# Reshaping a nanobody against a staphylococcal DUF402 protein

The target is a DUF402 domain-containing protein from Staphylococcus.

Target sequence: SRVIQVIVYFHSEYWFNVICMFREDGIYYYCNLSSPFVCDEEALKYIDYDLDIKVYPNGKYHLLDEDEYEQHMNQMNYPHDIDIILRRNVDILQQWIEQKKGPFAPDFIKVWKERYKKIRQY

Starting nanobody, numbered sequentially like the target: QVQLVESGGGLVQPGGSLRLSCAASRSDFASRAYGWYRQAPGKERESVASHGYTGVITYADSVKGRFTISRDNAKNTVYLQMNSLKPEDTAVYYCTTRRLLSSDKSWGQGTQVTVSS

Computed backbone of the complex, before any changes:
Amino acid sequence: SRVIQVIVYFHSEYWFNVICMFREDGIYYYCNLSSPFVCDEEALKYIDYDLDIKVYPNGKYHLLDEDEYEQHMNQMNYPHDIDIILRRNVDILQQWIEQKKGPFAPDFIKVWKERYKKIRQY
Amino acid sequence: QVQLVESGGGLVQPGGSLRLSCAASRSDFASRAYGWYRQAPGKERESVASHGYTGVITYADSVKGRFTISRDNAKNTVYLQMNSLKPEDTAVYYCTTRRLLSSDKSWGQGTQVTVSS
């Protein structure tokens, strides 16, 4: 289906970012495991860990099973500290999806669209 | 294949407390995430509390501060302590479980909680 609008969510403390895609058949979310962003004069910067979660309009999502996750970590040769952080943030992200928190909240997009309109008026 | 059996539901007055239990039948209990959902008549099933496999706990805003989820790995049991119960908490409560990185859930049969004077 056709993509109508996209909103991207970044958080300074969490190790993921979320792309909210508004399509004709509903809202899809593409979640990427990443370092927290830093912002300098040139850009918003972060490290991508190449682990993506697609969330469908019915709330279903898929990433990897445990074995696939371990294979990914080994192939990328990530340090143990990164593994601990990523597992915790996958846990957080999955719970946010299921509890409809943050970018997954029913009114999240409505609130941010209103904020954006106000900023653009000035 | 996971079998989940809820217990501890019942009738309670507003302001009262109940503790729900969910007994799991699998030896991989410690490596799974568990949660509680509820469904009131005529409403969609909603998540109430989650206990992740790394120990991360989240609550729905409507129950935060009143409900507590916990797990006992030795007994393969998940609990939901419900305090300060309100009529709005009346629902069938379901225990759920999932593996890491999957939204596919196994569900118990549910236990009725009724909050009424």

Every structure and every shift in binding here is a computed prediction, unconfirmed by measurement.

## Threonine in place of Gly52, valine in place of Tyr59

We begin in the nanobody's CDR2, where Gly52 grazes target Asp91 and Gln95, and Tyr59's backbone hydrogen-bonds to target Lys101. Predicted affinity falls sharply, and no reliable pose emerges. Position 52 may lack room for a side chain, but either replacement could be responsible.

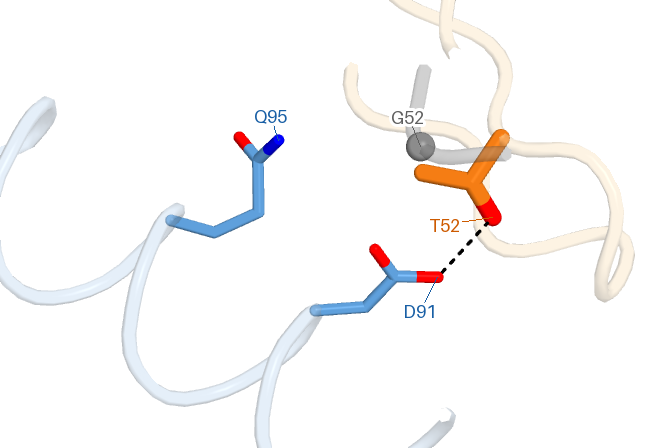
Threonine in place of Gly52 near Asp91 and Gln95, with old side chains gray, new ones orange and target residues blue. The close-ups each come from a single predicted structure, whose polar contacts are dashed; the description keeps to bonds found in a majority of the models.

## Valine in place of Leu100

In CDR3, Leu100 only brushes the target, around Glu66, Val90 and Gln94. Predicted affinity rises, making this the working design. Valine rests against target Tyr69, and the nanobody's Arg99 gains a salt bridge to target Glu66. The shorter side chain probably lets the loop settle closer.

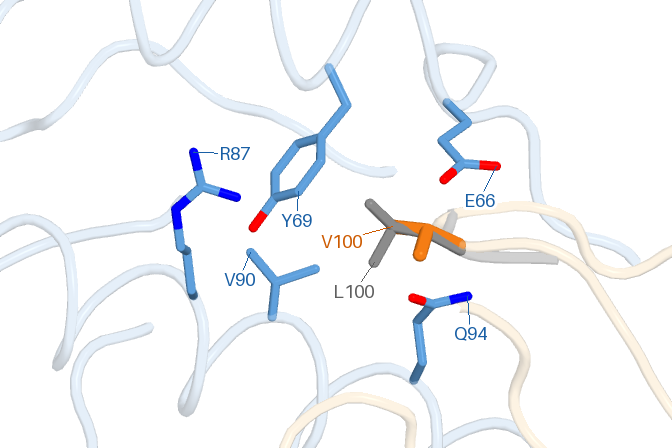
Valine in place of Leu100, with target Glu66, Tyr69, Arg87, Val90 and Gln94.

## Asparagine in place of Ser31, isoleucine in place of Thr54

Ser31 of CDR1 skims target Glu66. Thr54 of CDR2 lies against helical target residues Arg87, Arg88 and Asp91, hydrogen-bonding to Asp91 through both backbone and side chain. The pair is expected to hurt. Asn31 finds no lasting partner, while Ile54 keeps the packing but lacks the hydroxyl for Asp91, a plausible cost.

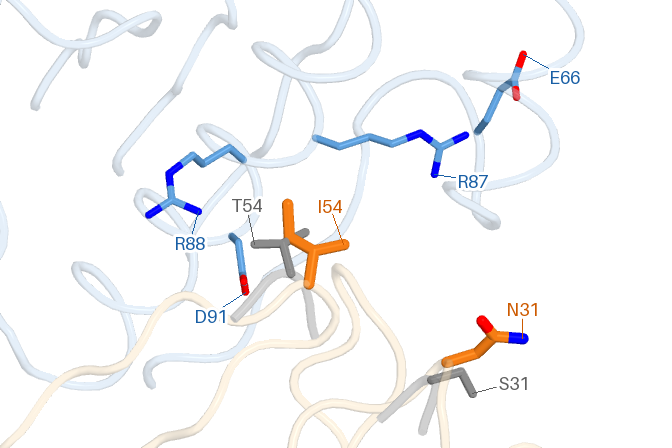
Isoleucine in place of Thr54 and asparagine in place of Ser31, with target Glu66, Arg87, Arg88 and Asp91.

## Leucine in place of Val56

Val56 of CDR2 nestles against target Arg88, Asp91 and Ile92, its backbone bonded to Gln95. The variant is predicted to bind worse. Leucine keeps these contacts and also presses on Gln95, but the nanobody's Leu101 leaves target Leu64. Perhaps the extra bulk nudges the binder.

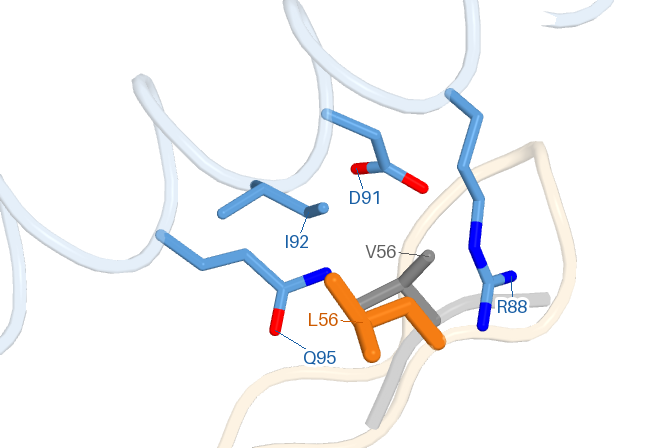
Leucine in place of Val56, with target Arg88, Asp91, Ile92 and Gln95.

## Proline in place of Gly52, asparagine in place of Tyr53

Next to the lightly touching Gly52, the nanobody's Tyr53 packs and hydrogen-bonds with target Asp91 and Gln94. Predicted affinity plunges, leaving no trustworthy pose. Both variants lacking Gly52 end this way, suggesting the loop needs glycine's smallness or flexibility, though neither isolates it.

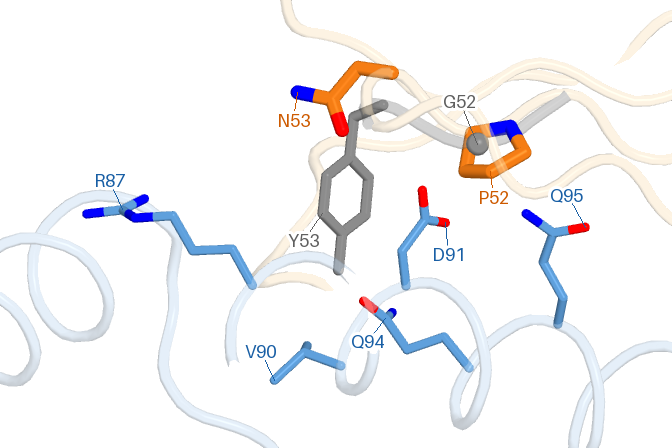
Asparagine in place of Tyr53 and proline in place of Gly52, laid onto the earlier pose near target Asp91, Gln94 and Gln95.

## Asparagine in place of Ser102

The backbone of Ser102, in CDR3, bonds to Tyr61 on a target strand. Predicted affinity holds about level, so serine stays. Asparagine leans on target His62, and gains elsewhere seem to offset losses, including Val100's contact with target Tyr69.

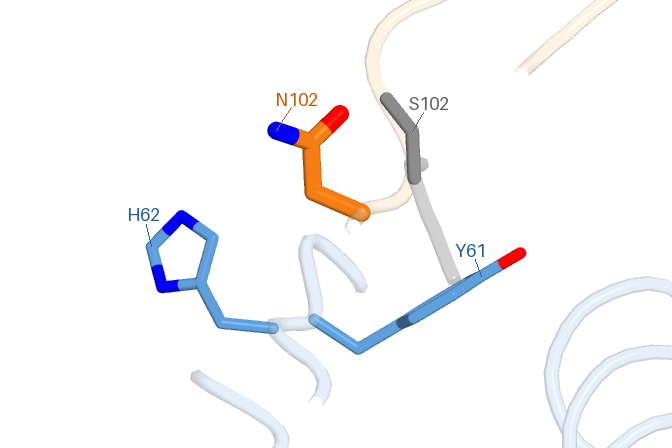
Asparagine in place of Ser102, with target Tyr61 and His62.

## Lysine in place of Thr54, tyrosine in place of Ser103

Thr54 holds target Asp91, while Ser103 of CDR3 hydrogen-bonds to the backbone of target Tyr61. Together the replacements are expected to hurt badly, and no dependable pose appears. Lysine might be repelled by target Arg87 and Arg88, or tyrosine might crowd the strand.

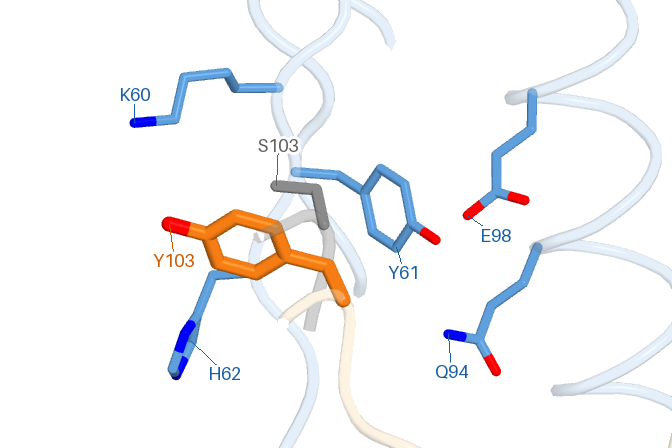
Tyrosine in place of Ser103, with target Lys60, Tyr61, His62, Gln94 and Glu98.

## Threonine in place of Ile57, serine in place of Arg98

Ile57 of CDR2 hardly reaches target Gln95. Arg98 of CDR3 rests on target Gln94 and forms a salt bridge with Glu98. This pair is expected to help, and both enter the working design. Neither new residue touches much, but the nanobody's Tyr53 gains contacts with target Val90, and Arg99's backbone bonds to target Gln94. Removing arginine's bulk may let its neighbours approach, though the credit cannot be divided.

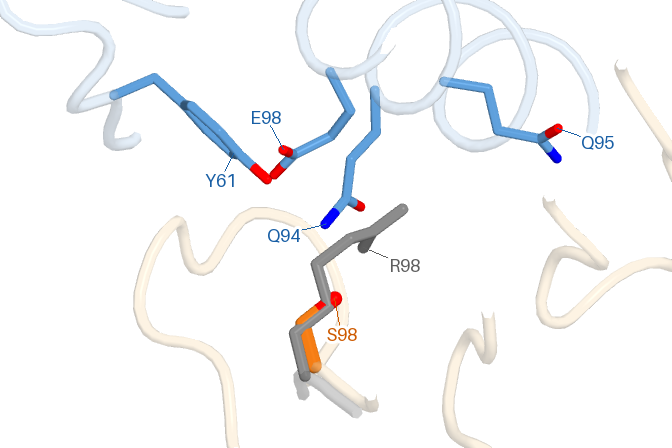
Serine in place of Arg98, with target Tyr61, Gln94, Gln95 and Glu98.

## Lysine in place of Ser50

Ser50 of CDR2 sits against target Gln95 and hydrogen-bonds to Gln99. Predicted affinity falls. Lysine trades both contacts for a salt bridge with target Glu98, and the nanobody's Thr58 loses its backbone bond to Gln95. The charge pair apparently cannot repay those losses.

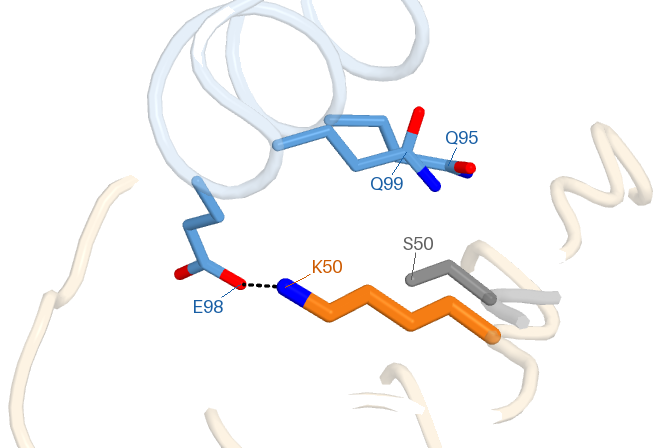
Lysine in place of Ser50, with target Gln95, Glu98 and Gln99.

## Asparagine in place of Thr54

This round changes only Thr54, the partner of target Arg87, Arg88 and Asp91. The result is predicted to bind far worse. The pose shifts, leaving asparagine grazing target Val3. Polarity alone seems insufficient; the site probably wants threonine's compact pairing of hydroxyl and methyl.

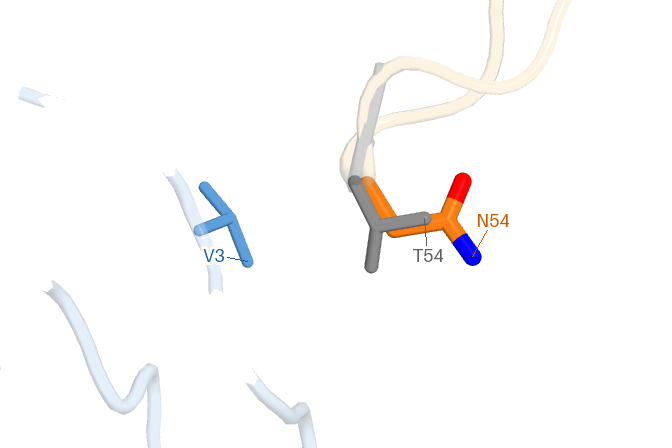
Asparagine in place of Thr54 near target Val3, with the old binder laid onto the new pose.

## Asparagine in place of Tyr53, isoleucine in place of Leu101

The nanobody's Tyr53 now engages target Val90, Asp91 and Gln94. Leu101, in CDR3, fills a hydrophobic patch of target Ile53, Leu63, Tyr69 and Val90. Predicted affinity drops. Asn53 keeps only a faint touch on Asp91, and Ile101 exchanges Tyr69 for His62. Either change could matter.

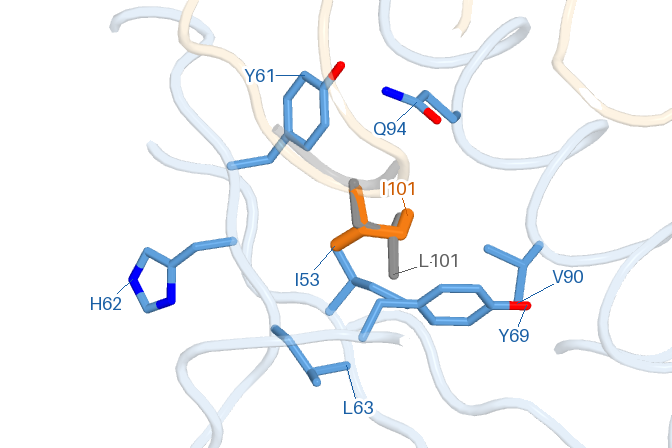
Isoleucine in place of Leu101, with target Ile53, His62, Leu63, Tyr69 and Val90.

## Leucine in place of Tyr59, alanine in place of Leu101

Tyr59 now just skims target Gln99 and Lys101, while the nanobody's Leu101 occupies its hydrophobic patch. The combination is expected to hurt. Leu59 stays peripheral, and Ala101 reaches target Ile53 and Leu63 but misses Tyr69 and Val90. An underfilled patch is the likelier cause.

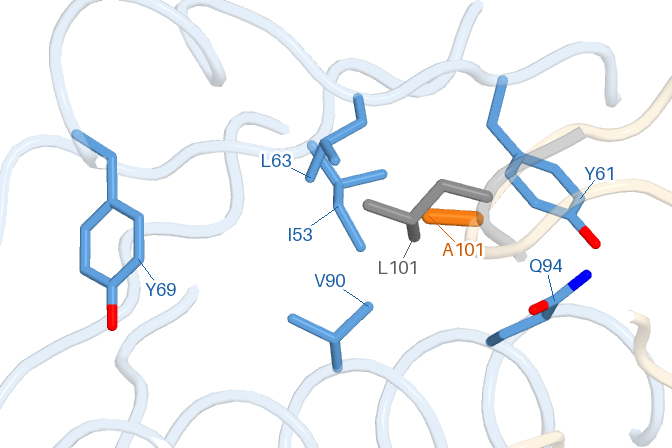
Alanine in place of Leu101, with target Ile53, Leu63, Tyr69 and Val90.

## Leucine in place of Ser50

We return to Ser50, beside target Gln95 and Gln99. The variant is predicted to bind about as well, and serine is kept. Leucine lies across target Gln95, Glu98 and Gln99, so added packing may compensate for the missing hydrogen bond.

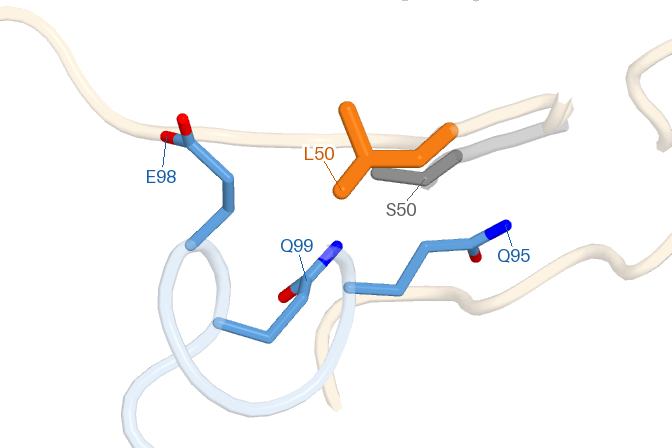
Leucine in place of Ser50, with target Gln95, Glu98 and Gln99.

## Aspartate in place of Ser103

Ser103 touches target Lys60 and Tyr61 and bonds to Tyr61's backbone. Predicted affinity is essentially unchanged, so serine remains. Aspartate preserves those contacts without forming a salt bridge to Lys60, which may explain why its charge adds nothing.

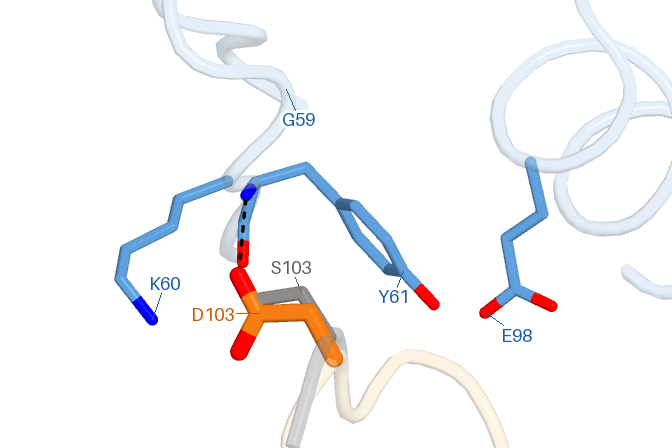
Aspartate in place of Ser103, with target Gly59, Lys60, Tyr61 and Glu98.

## Isoleucine in place of Leu101

Here Leu101 alone changes, amid target Ile53, Leu63, Tyr69 and Val90. Predicted affinity falls steeply. Isoleucine adds packing with target Tyr61, His62 and Gln94 but loses Tyr69, and the nanobody's Tyr53 releases target Val90 and Gln94. Branching near the backbone may misplace the loop. The contacts don't explain why the earlier pairing with Asn53 costs less.

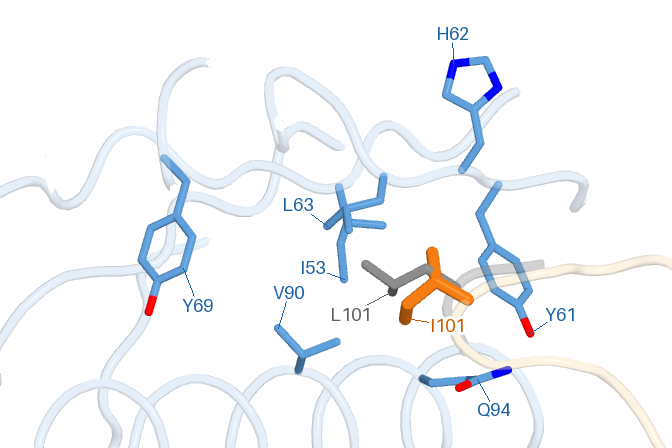
Isoleucine in place of Leu101, with target Ile53, Tyr61, His62, Leu63, Tyr69, Val90 and Gln94.

## Asparagine in place of Ser103

Again we take Ser103, against target Lys60 and Tyr61. This replacement is expected to hurt. Asparagine keeps the local contacts, though the nanobody's Tyr53 slips off target Val90. Why it trails the similarly shaped aspartate is unclear.

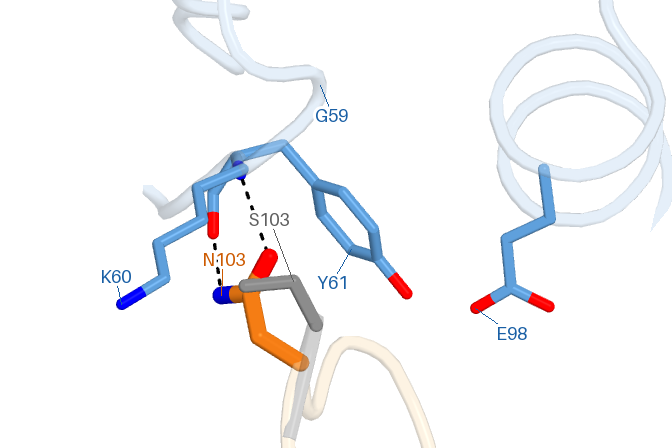
Asparagine in place of Ser103, with target Gly59, Lys60, Tyr61 and Glu98.

## Proline in place of Ala33, serine in place of Tyr53

Ala33 of CDR1 has no persistent target contact, whereas Tyr53 engages target Val90, Asp91 and Gln94. The variant is predicted to bind better and becomes the working design. Pro33 brushes Gln94, and Ser53 keeps only the backbone bond to Asp91. The nanobody's Thr58, Asp61 and Ser98 gain polar links to target Gln99, Lys101 and Gln94, respectively. Proline may stiffen CDR1, or serine may ease the fit.

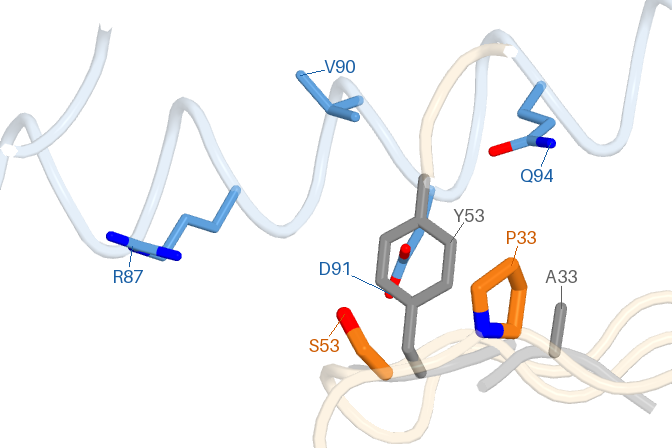
Serine in place of Tyr53 and proline in place of Ala33, with target Arg87, Val90, Asp91 and Gln94.

## Aspartate in place of Thr54, threonine in place of Tyr59

Thr54 still grips target Asp91, and Tyr59's backbone bonds to target Lys101. Predicted affinity falls heavily, with no credible pose. Aspartate could be repelled by Asp91, although the replacement at 59 may contribute.

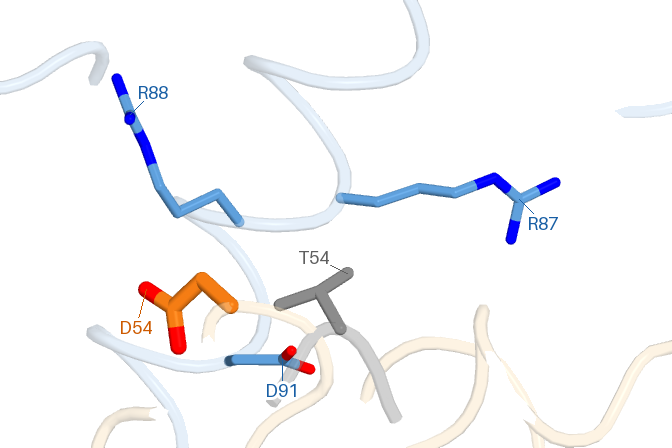
Aspartate in place of Thr54, with target Arg87, Arg88 and Asp91.

## What this target wants

The best design carries Pro33, Ser53, Thr57, Ser98 and Val100. It has a confidently modelled interface and is predicted to bind far better than the start.

Final sequence: QVQLVESGGGLVQPGGSLRLSCAASRSDFASRPYGWYRQAPGKERESVASHGSTGVTTYADSVKGRFTISRDNAKNTVYLQMNSLKPEDTAVYYCTTSRVLSSDKSWGQGTQVTVSS

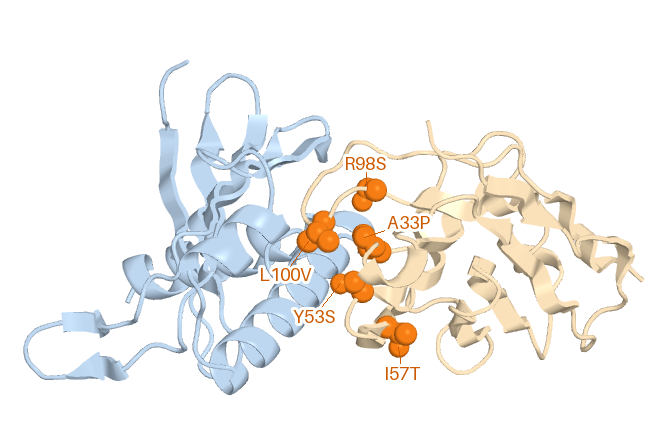
The final complex, target pale blue and nanobody pale orange, with side chains that differ from the start as orange spheres.

The predictions favor a CDR2 fitted closely to the target helix: threonine at 54 for Asp91, valine at 56 against Ile92, and probably glycine at 52. Thr58 bonds to target Gln95 and Gln99, and position 50 accepts serine or leucine. In CDR3, they favor valine at 100 against target Tyr69, leucine at 101 in the hydrophobic patch, and serine or aspartate at 103 beside the strand. The nanobody's Asp61, Arg99 and Lys105 add salt bridges to target Lys101, Glu68 and Glu98.

Small serines suit 53 and 98, at least alongside their companion replacements. The predictions argue against replacing Thr54 or Leu101, enlarging Val56, and placing lysine at 50 or asparagine at 103. Here, fit appears to matter more than extra contacts or charges.